The target was an HTH arsR-type domain-containing protein from unclassified candidate division NC10, possibly just one domain of it.

Target sequence: MKDMIRLLDALTNPTRMRLVRLLLREELCVCELVDALRTPQYKVSRHLSRLRNIGLVEARRNGRWMYYGIGRRVGLEGFHQDLLKVIDVHLNGSPEVRKDEIRLSRRLTMRRAGHCVVGKTCC

Starting antibody Fv, numbered sequentially along each chain: VH: EVQLVESGGDLVKPGGSLKLSCAASRFTFSKYLMSWVRQTPDKRLEWVATIINYNGKTYYPDSVKGRFTISRDNAKNTLYLQMSSLRSEDTAMYYCARETFVPFEYWGQGTSVTVSS VL: DVVMTQTPLSLPVSLGDQASISCRSSQSVPELFGYTQLHWYLQKPGQSPKVLMYKVSKRASGVSDRFSGSGSGTDFTLKISRVEAEDLGVYFCSQDDEGSTTFGAGTKLELK

This is the structural model for those sequences.
């Protein structure tokens, strides 16, 4: 019961829900998320830390960049997987999410050799 | 510069027990999922166990479930594998591995376990 | 129950050759949020395995763009555009299925 409530609480924030939605499709660095969500870096980092602490998101360092993604063992937690499926399916029609995805798609073209680069507002 | 060093591998008889250790350094150990993967003498790889960092839950394939226990001590930056009721098919090189959304991203050098009469 | 079959088991090459390694699963490899959970590892002589490719076509850190992965469903391919001495070793494919991981038997890439 407690783990389900912690997970639901983490998703009662619109920014965290948008972060999860973007990370379902791609492994992303903080700068890319900042630009896609038009949200200050300190807020994105704080939200990512909270999502990491409850097991929805994992992080790894690659060079000087920290990349975030949905953990590959999320399928071992049936409630985590079910909730992510709900987010995956039911946010497809959201205008806000579509704008996030368009900005992200444009930001990802800036990558060099598959790696994140500095943006104007981040890093 | 992630560093994983396994130890505790030995020769044991069938039905015996053994505890492996993996010393982790140069990363924040408590923030990562950790696993054991073994390589048998015919060079096949088998996943053995995973421990989740954020809730401590443990997962095993049917081949070792009930016989092996993965655990971690975050204060000591150490991962463990307690093996019991060992069988000849458990003979392998045992690796500890750090996991993220990249599968088995870093591996240790391995420790050798031989189960023989 | 999933069986991962790699072909060939041994692949002799000359340096500079193109190489192609096949991985076939007895069941369709699962997807997680649009990504097929099929991965590749390289074990160089005397070393531990290292992740090479994940989610079919994504390169792990430090992996040359000479490596490419493709495939869907049950059939997957790893290609090396120009084999270098550093590429020699045993290549393993794997899949994730409900948190479990199953590996193929390996393909040894070796000099003629």
């Amino acid at each position: 019961m407690k783990d389900m409530i912690r997970l639901l609480d983490a998703l009662t924030n619109p920014t965290r829900m948008r972060l999860v939605r973007l990370l379902l499709r791609e492994e992303l660095c903080v700068c890319e998320l900042v630009d896609a969500l038009r949200t200050p870096q300190y807020k994105v980092s704080r939200h990512l830390s909270r999502l990491r602490n409850i097991g929805l998101v994992e992080a790894r360092r690659n060079g000087r960049w920290m990349y975030y993604g949905i953990g590959r063992r999320v399928g071992l937690e049936g409630f985590h997987q079910d909730l992510l499926k709900v987010i995956d399916v039911h946010l497809n029609g959201s205008p806000e999410v579509r704008k996030d995805e368009i900005r992200l798609s444009r930001r990802l073209t800036m990558r060099r050799a598959g790696h994140c680069v500095v943006g104007k507002t981040c890093c | 510069e992630v560093q994983l060093v396994e130890s505790g591998g030995d020769l044991v008889k069938p039905g015996g027990s053994l505890k492996l250790s993996c010393a982790a350094s140069r990363f924040t150990f408590s923030k990562y999922l950790m696993s054991w993967v073994r390589q048998t003498p015919d060079k096949r790889l088998e996943w053995v166990a995973t421990i989740i960092n954020y809730n401590g839950k443990t997962y095993y394939p049917d081949s070792v479930k009930g016989r092996f226990t993965i655990s971690r001590d975050n204060a000591k930056n150490t991962l463990y594998l307690q093996m019991s009721s060992l069988r000849s098919e458990d003979t392998a090189m045992y690796y500890c591995a750090r996991e993220t959304f990249v599968p088995f991203e870093y591996w240790g050098q391995g420790t050798s376990v031989t189960v023989s009469s | 129950d999933v069986v991962m079959t790699q072909t060939p088991l041994s692949l002799p090459v000359s340096l500079g050759d193109q190489a192609s390694i096949s991985c076939r699963s007895s069941q369709s490899v699962p997807e997680l949020f649009g990504y097929t959970q099929l991965h590749w590892y390289l074990q160089k002589p005397g070393q531990s395995p290292k992740v090479l490719m994940y989610k079919v076509s994504k390169r792990a850190s430090g992996v040359s763009d000479r490596f490419s992965g493709s495939g869907s469903g049950t059939d997957f391919t790893l290609k090396i555009s120009r084999v270098e001495a550093e590429d020699l070793g045993v290549y393993f494919c794997s899949q994730d299925d409900e948190g479990s991981t199953t590996f193929g038997a390996g393909t040894k890439l070796e000099l003629k």

All structures and binding effects here were computed, not measured.

The first step changed heavy-chain Tyr59 to Gln and light-chain Leu32 to Phe. The predicted effect on binding was neutral, so the starting design remained the current lead. Gln59 still touched target Leu76 but lost the tyrosine's hydrogen bonds to that residue's backbone and to Glu77. Phe32 kept target Val74 and also reached Ile70, so extra hydrophobic packing may have offset the loss.

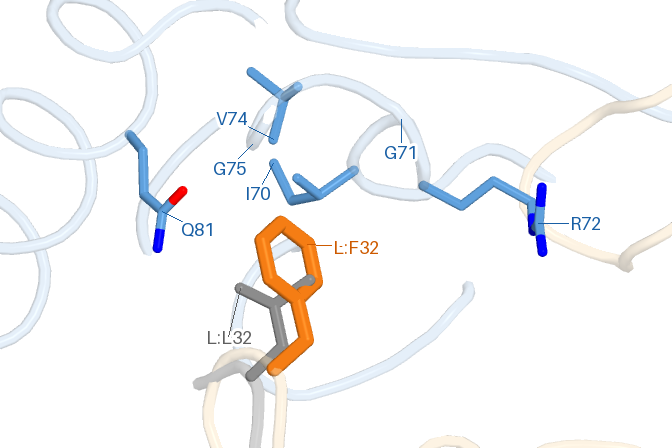
Light-chain Leu32 to Phe near target Ile70 and Val74, with the old side chain gray, the new one orange and target residues blue. Each close-up shows one of several predicted models, with close polar atoms joined by dashes; the text counts only contacts that most of the models share.

Step two changed heavy-chain Thr50 to Glu and light-chain Leu32 to Asn. Binding-wise, the variant was predicted to be badly impaired and was dropped. Glu50 replaced a hydrogen bond to target Arg73 with a salt bridge, while Asn32 left target Val74 and only grazed Gln81. Perhaps the salt bridge did not repay the cost of stripping water from a carboxylate, or the leucine's hydrophobic contact was missed.

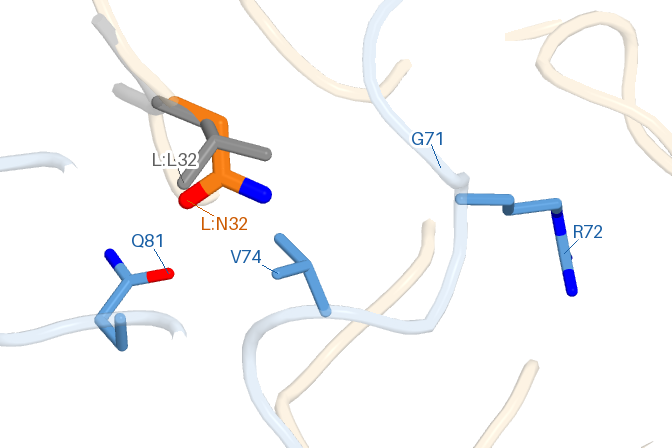
Light-chain Leu32 to Asn near target Val74 and Gln81.

Step three combined heavy-chain Tyr32 to Asn and Phe101 to Ser with light-chain Leu32 to Ser and Tyr35 to Trp. Per the model, binding fell sharply, and the current lead stayed. The variant could not be placed reliably, leaving only the old contacts to go on. Phe101, in CDR-H3, had lain against target Glu27 and the strand segments Glu58–Arg60 and Tyr67–Gly69. Serine could hardly cover that surface, making it a suspect, though not a proven one.

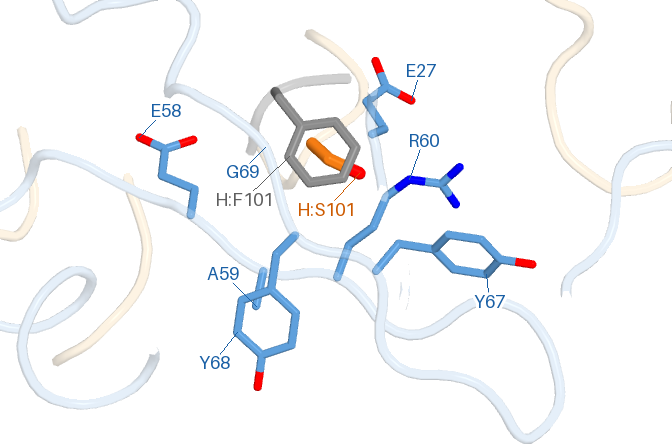
Heavy-chain Phe101 to Ser, superposed, with target Glu27, Arg60 and Tyr67.

Step four made heavy-chain Lys31 to Glu and Leu33 to Ser, plus light-chain Glu98 to Ala and Thr101 to Val. Of the two designs, the better predicted binder was the variant, which became the current lead. Glu31 turned a like-charge encounter with target Arg52 into a salt bridge. Ala98 packed on target Gly75 and Leu76, and its backbone hydrogen-bonded to Arg73. Ser33 gave up the leucine's packing on Arg73, and Val101 remained marginal. Relieving the repulsion plausibly helped, but no substitution was tested alone.

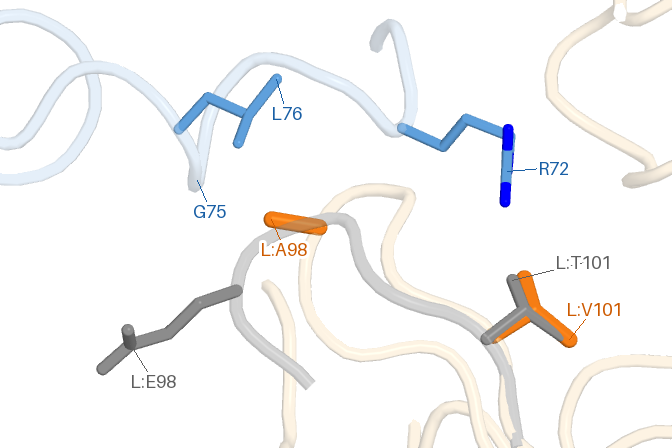
Light-chain Glu98 to Ala and Thr101 to Val, superposed, with target Arg72, Gly75 and Leu76.

Step five tried heavy-chain Phe101 to Pro and Pro103 to Ser, with light-chain Leu32 to Ile and Tyr54 to Trp. The computed effect was a large reduction in binding, and nothing was kept. No trustworthy complex emerged. Phe101's broad contact, Pro103's packing on target Arg72 and Tyr54's hydrogen bond to target Glu27 were all at stake, and moving a proline may also have reshaped CDR-H3.

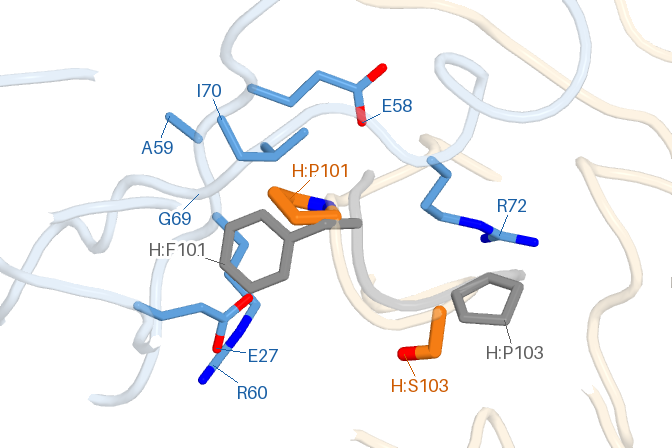
Heavy-chain Phe101 to Pro and Pro103 to Ser near target Glu58, Arg60 and Arg72.

Step six paired heavy-chain Thr100 to Asp with light-chain Tyr35 to Ile, Lys58 to Ile and Val101 to Leu. Predicted binding was essentially unchanged, as was the current lead. Asp100 still packed on target Arg60 and gained a backbone hydrogen bond to Arg72, which Leu101 only brushed. The isoleucines lost Tyr35's hydrogen bond to the target Arg25 backbone and Lys58's packing on target Glu27, suggesting those contacts were dispensable or compensated.

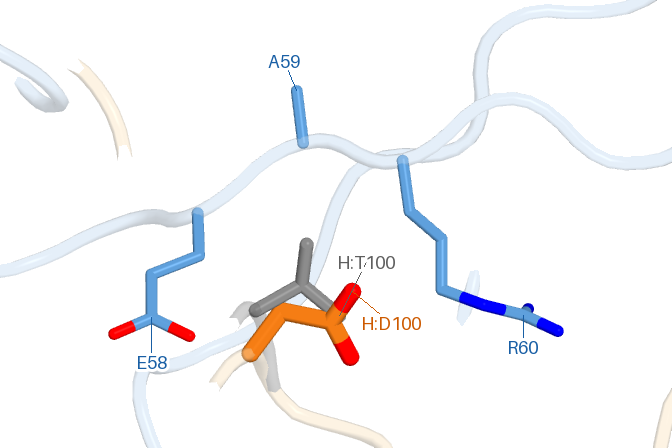
Heavy-chain Thr100 to Asp beside target Glu58, Ala59 and Arg60.

Step seven changed only light-chain Tyr35 to Asn. Modelled binding moved upward, and this became the current lead. The tyrosine's hydrogen bond to the target Arg25 backbone disappeared, and Asn35 merely skimmed Leu24 and Arg25. Other contacts were lost too, so the contacts did not explain the gain. A smaller side chain may simply have fitted this part of CDR-L1 better.

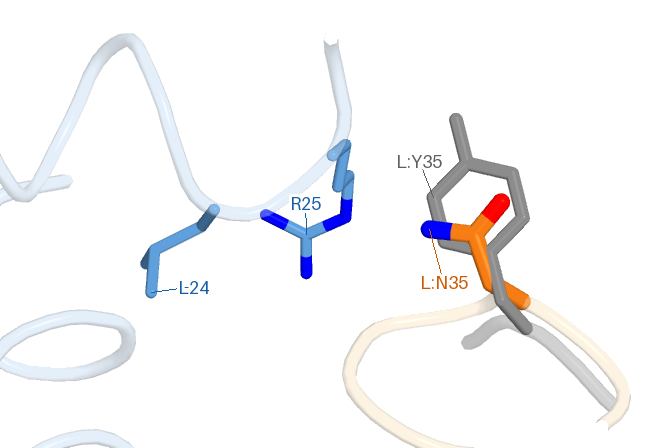
Light-chain Tyr35 to Asn beside target Leu24 and Arg25.

Step eight introduced heavy-chain Glu31 to Ser, Ser33 to Leu and Phe101 to Leu, with light-chain Ala98 to Val. The current lead was predicted to bind better than this variant and was retained. Leu101 occupied the phenylalanine's site but missed target Tyr67 and Tyr68, and Ser31 lost the salt bridge to target Arg52. Those losses apparently outweighed Leu33's packing on target Arg73 and Val98's closer fit against Gly75 and Leu76.

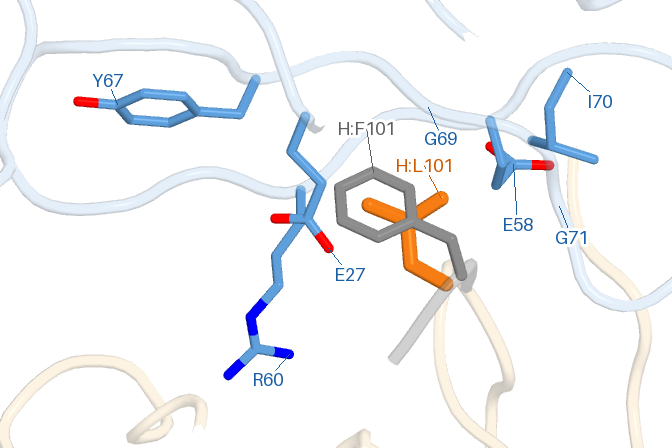
Heavy-chain Phe101 to Leu among target Glu27, Arg60, Tyr67 and Gly69.

Step nine made heavy-chain Tyr32 to Arg, Ser33 to Pro and Val102 to Phe, plus light-chain Lys55 to Tyr. The predicted effect was reduced binding, so the current lead stood. Arg32 put positive charge beside target Arg52, where tyrosine had hydrogen-bonded, and Tyr55 forfeited the salt bridge to target Glu27. Pro33 made only glancing contact. Phe102 still packed on target Arg60, but heavy-chain Glu105 lost its salt bridge there. Poorer charge matching was a likely contributor.

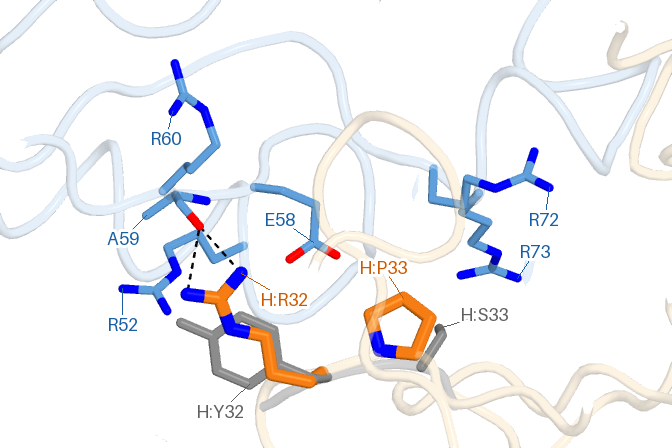
Heavy-chain Tyr32 to Arg and Ser33 to Pro near target Arg52, Ala59 and Arg72.

Step ten changed heavy-chain Thr50 to Phe, Tyr54 to Leu and Tyr59 to Gly, along with light-chain Tyr54 to Pro. Computed binding was about the same, and the variant was not adopted. Leu54 loosened the contact with target Ile54 and Gly55, Gly59 let go of target Leu76, and Pro54 lost hydrogen bonds to target Glu27 and Arg60. Phe50's new packing on target Arg73 and Leu76 may have compensated.

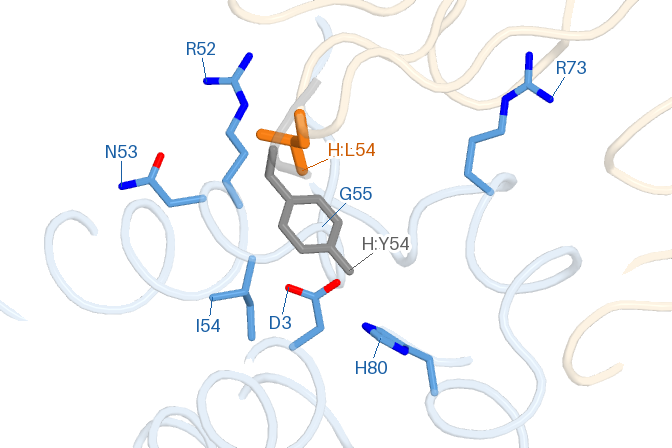
Heavy-chain Tyr54 to Leu near target Ile54, Gly55 and Arg73.

Step eleven tried heavy-chain Thr100 to Tyr and light-chain Asn35 to Trp. Per the model, binding dropped steeply, leaving the current lead in place. Yet Tyr100 extended its packing from target Arg60 to Glu58 and Ala59, and Trp35 packed on target Arg25. The contacts offered no explanation, though either large ring could have introduced strain.

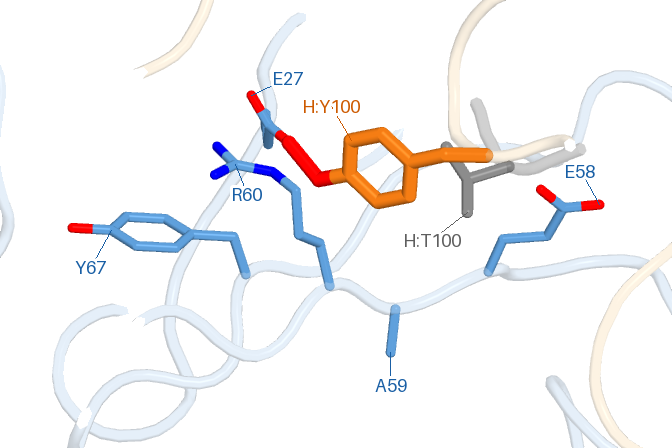
Heavy-chain Thr100 to Tyr against target Glu58, Ala59 and Arg60.

Step twelve changed heavy-chain Phe29 to Leu and light-chain Pro30 to Lys. Between the two designs, the prediction favored the variant, making it the current lead. Neither position steadily touched the target before or after, and heavy-chain Glu31 traded its salt bridge with target Arg52 for a backbone hydrogen bond. Any benefit was presumably indirect, perhaps through loop shape.

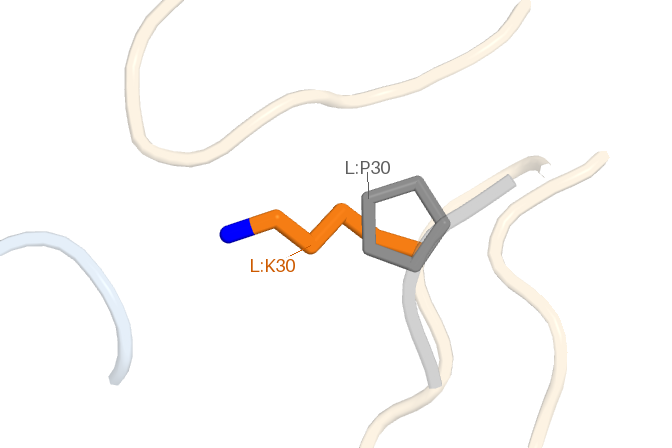
Light-chain Pro30 to Lys, with no target residue close enough to draw.

Step thirteen combined heavy-chain Glu31 to Leu, Thr50 to Tyr and Glu99 to Met with light-chain Phe33 to Tyr. The modelled effect was weaker binding, and the variant was set aside. Met99 packed on target Arg72 but could not replace the salt bridges to Arg72 and Arg73, probably the main cost. Leu31 lost the hydrogen bond to target Arg52, and Tyr50 shifted its hydrogen bond from Arg73 to Arg72. Tyr33 kept most of the phenylalanine's packing and hydrogen-bonded to the target Lys85 backbone.

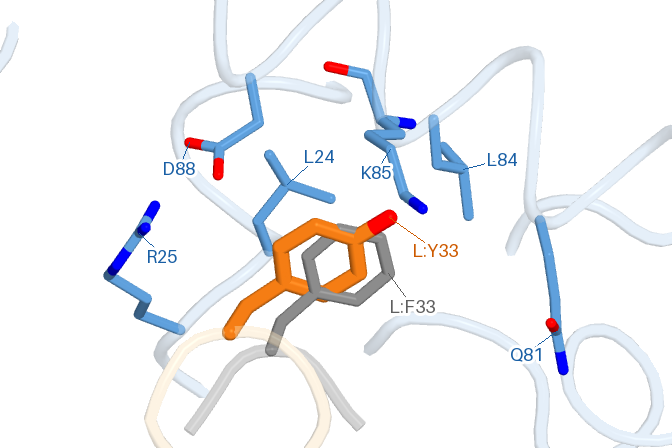
Light-chain Phe33 to Tyr among target Leu24, Leu84, Lys85 and Asp88.

Step fourteen made heavy-chain Ser35 to Tyr, Val102 to Trp and Glu105 to Ala, plus light-chain Phe33 to Ser. Predicted binding was severely impaired, and the variant was discarded. Its position on the target was uncertain. Ala105 could not form the salt bridge to target Arg60, Ser33 lacked the ring that had rested on target Leu24 and Leu84, and the bulkier Tyr35 and Trp102 may have caused crowding.

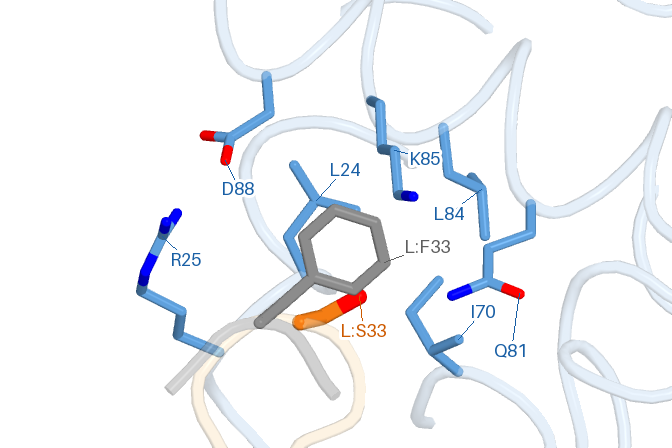
Light-chain Phe33 to Ser, superposed, with target Leu24, Leu84, Lys85 and Asp88.

The best design came from step twelve and was predicted to bind far better than the start, with a confidently modelled interface. It carried heavy-chain Phe29 to Leu, Lys31 to Glu and Leu33 to Ser, and light-chain Pro30 to Lys, Tyr35 to Asn, Glu98 to Ala and Thr101 to Val.

Final sequence: VH: EVQLVESGGDLVKPGGSLKLSCAASRFTLSEYSMSWVRQTPDKRLEWVATIINYNGKTYYPDSVKGRFTISRDNAKNTLYLQMSSLRSEDTAMYYCARETFVPFEYWGQGTSVTVSS VL: DVVMTQTPLSLPVSLGDQASISCRSSQSVKELFGNTQLHWYLQKPGQSPKVLMYKVSKRASGVSDRFSGSGSGTDFTLKISRVEAEDLGVYFCSQDDAGSVTFGAGTKLELK

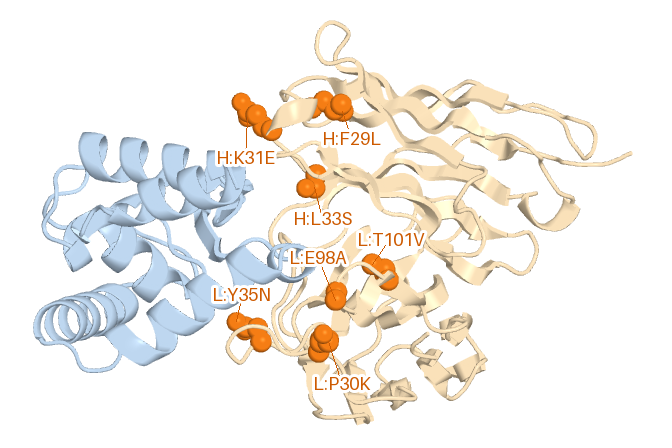
The whole final complex, with the target pale blue, the binder pale orange and side chains differing from the start as orange spheres.

Overall, the predictions favored aromatic anchors surrounded by matched charges, although most of the evidence came from grouped substitutions. Heavy-chain Phe101 covered the target's strands, and light-chain Phe33 packed against helical target Leu24 and Leu84. Acidic residues suited the target's arginines: heavy-chain Glu99 and light-chain Asp96 at Arg72, Glu99 also at Arg73, and heavy-chain Glu105 at Arg60. Light-chain Lys55 and heavy-chain Lys57 paired with target Glu27 and Glu77, respectively.

The predictions also favored a modest polar side chain at light-chain 35. They argued against shrinking either anchor, removing established CDR-H3 salt bridges, placing positive charge near target Arg52, or adding bulk at heavy-chain 100 and 102 or light-chain 35 merely to gain contact.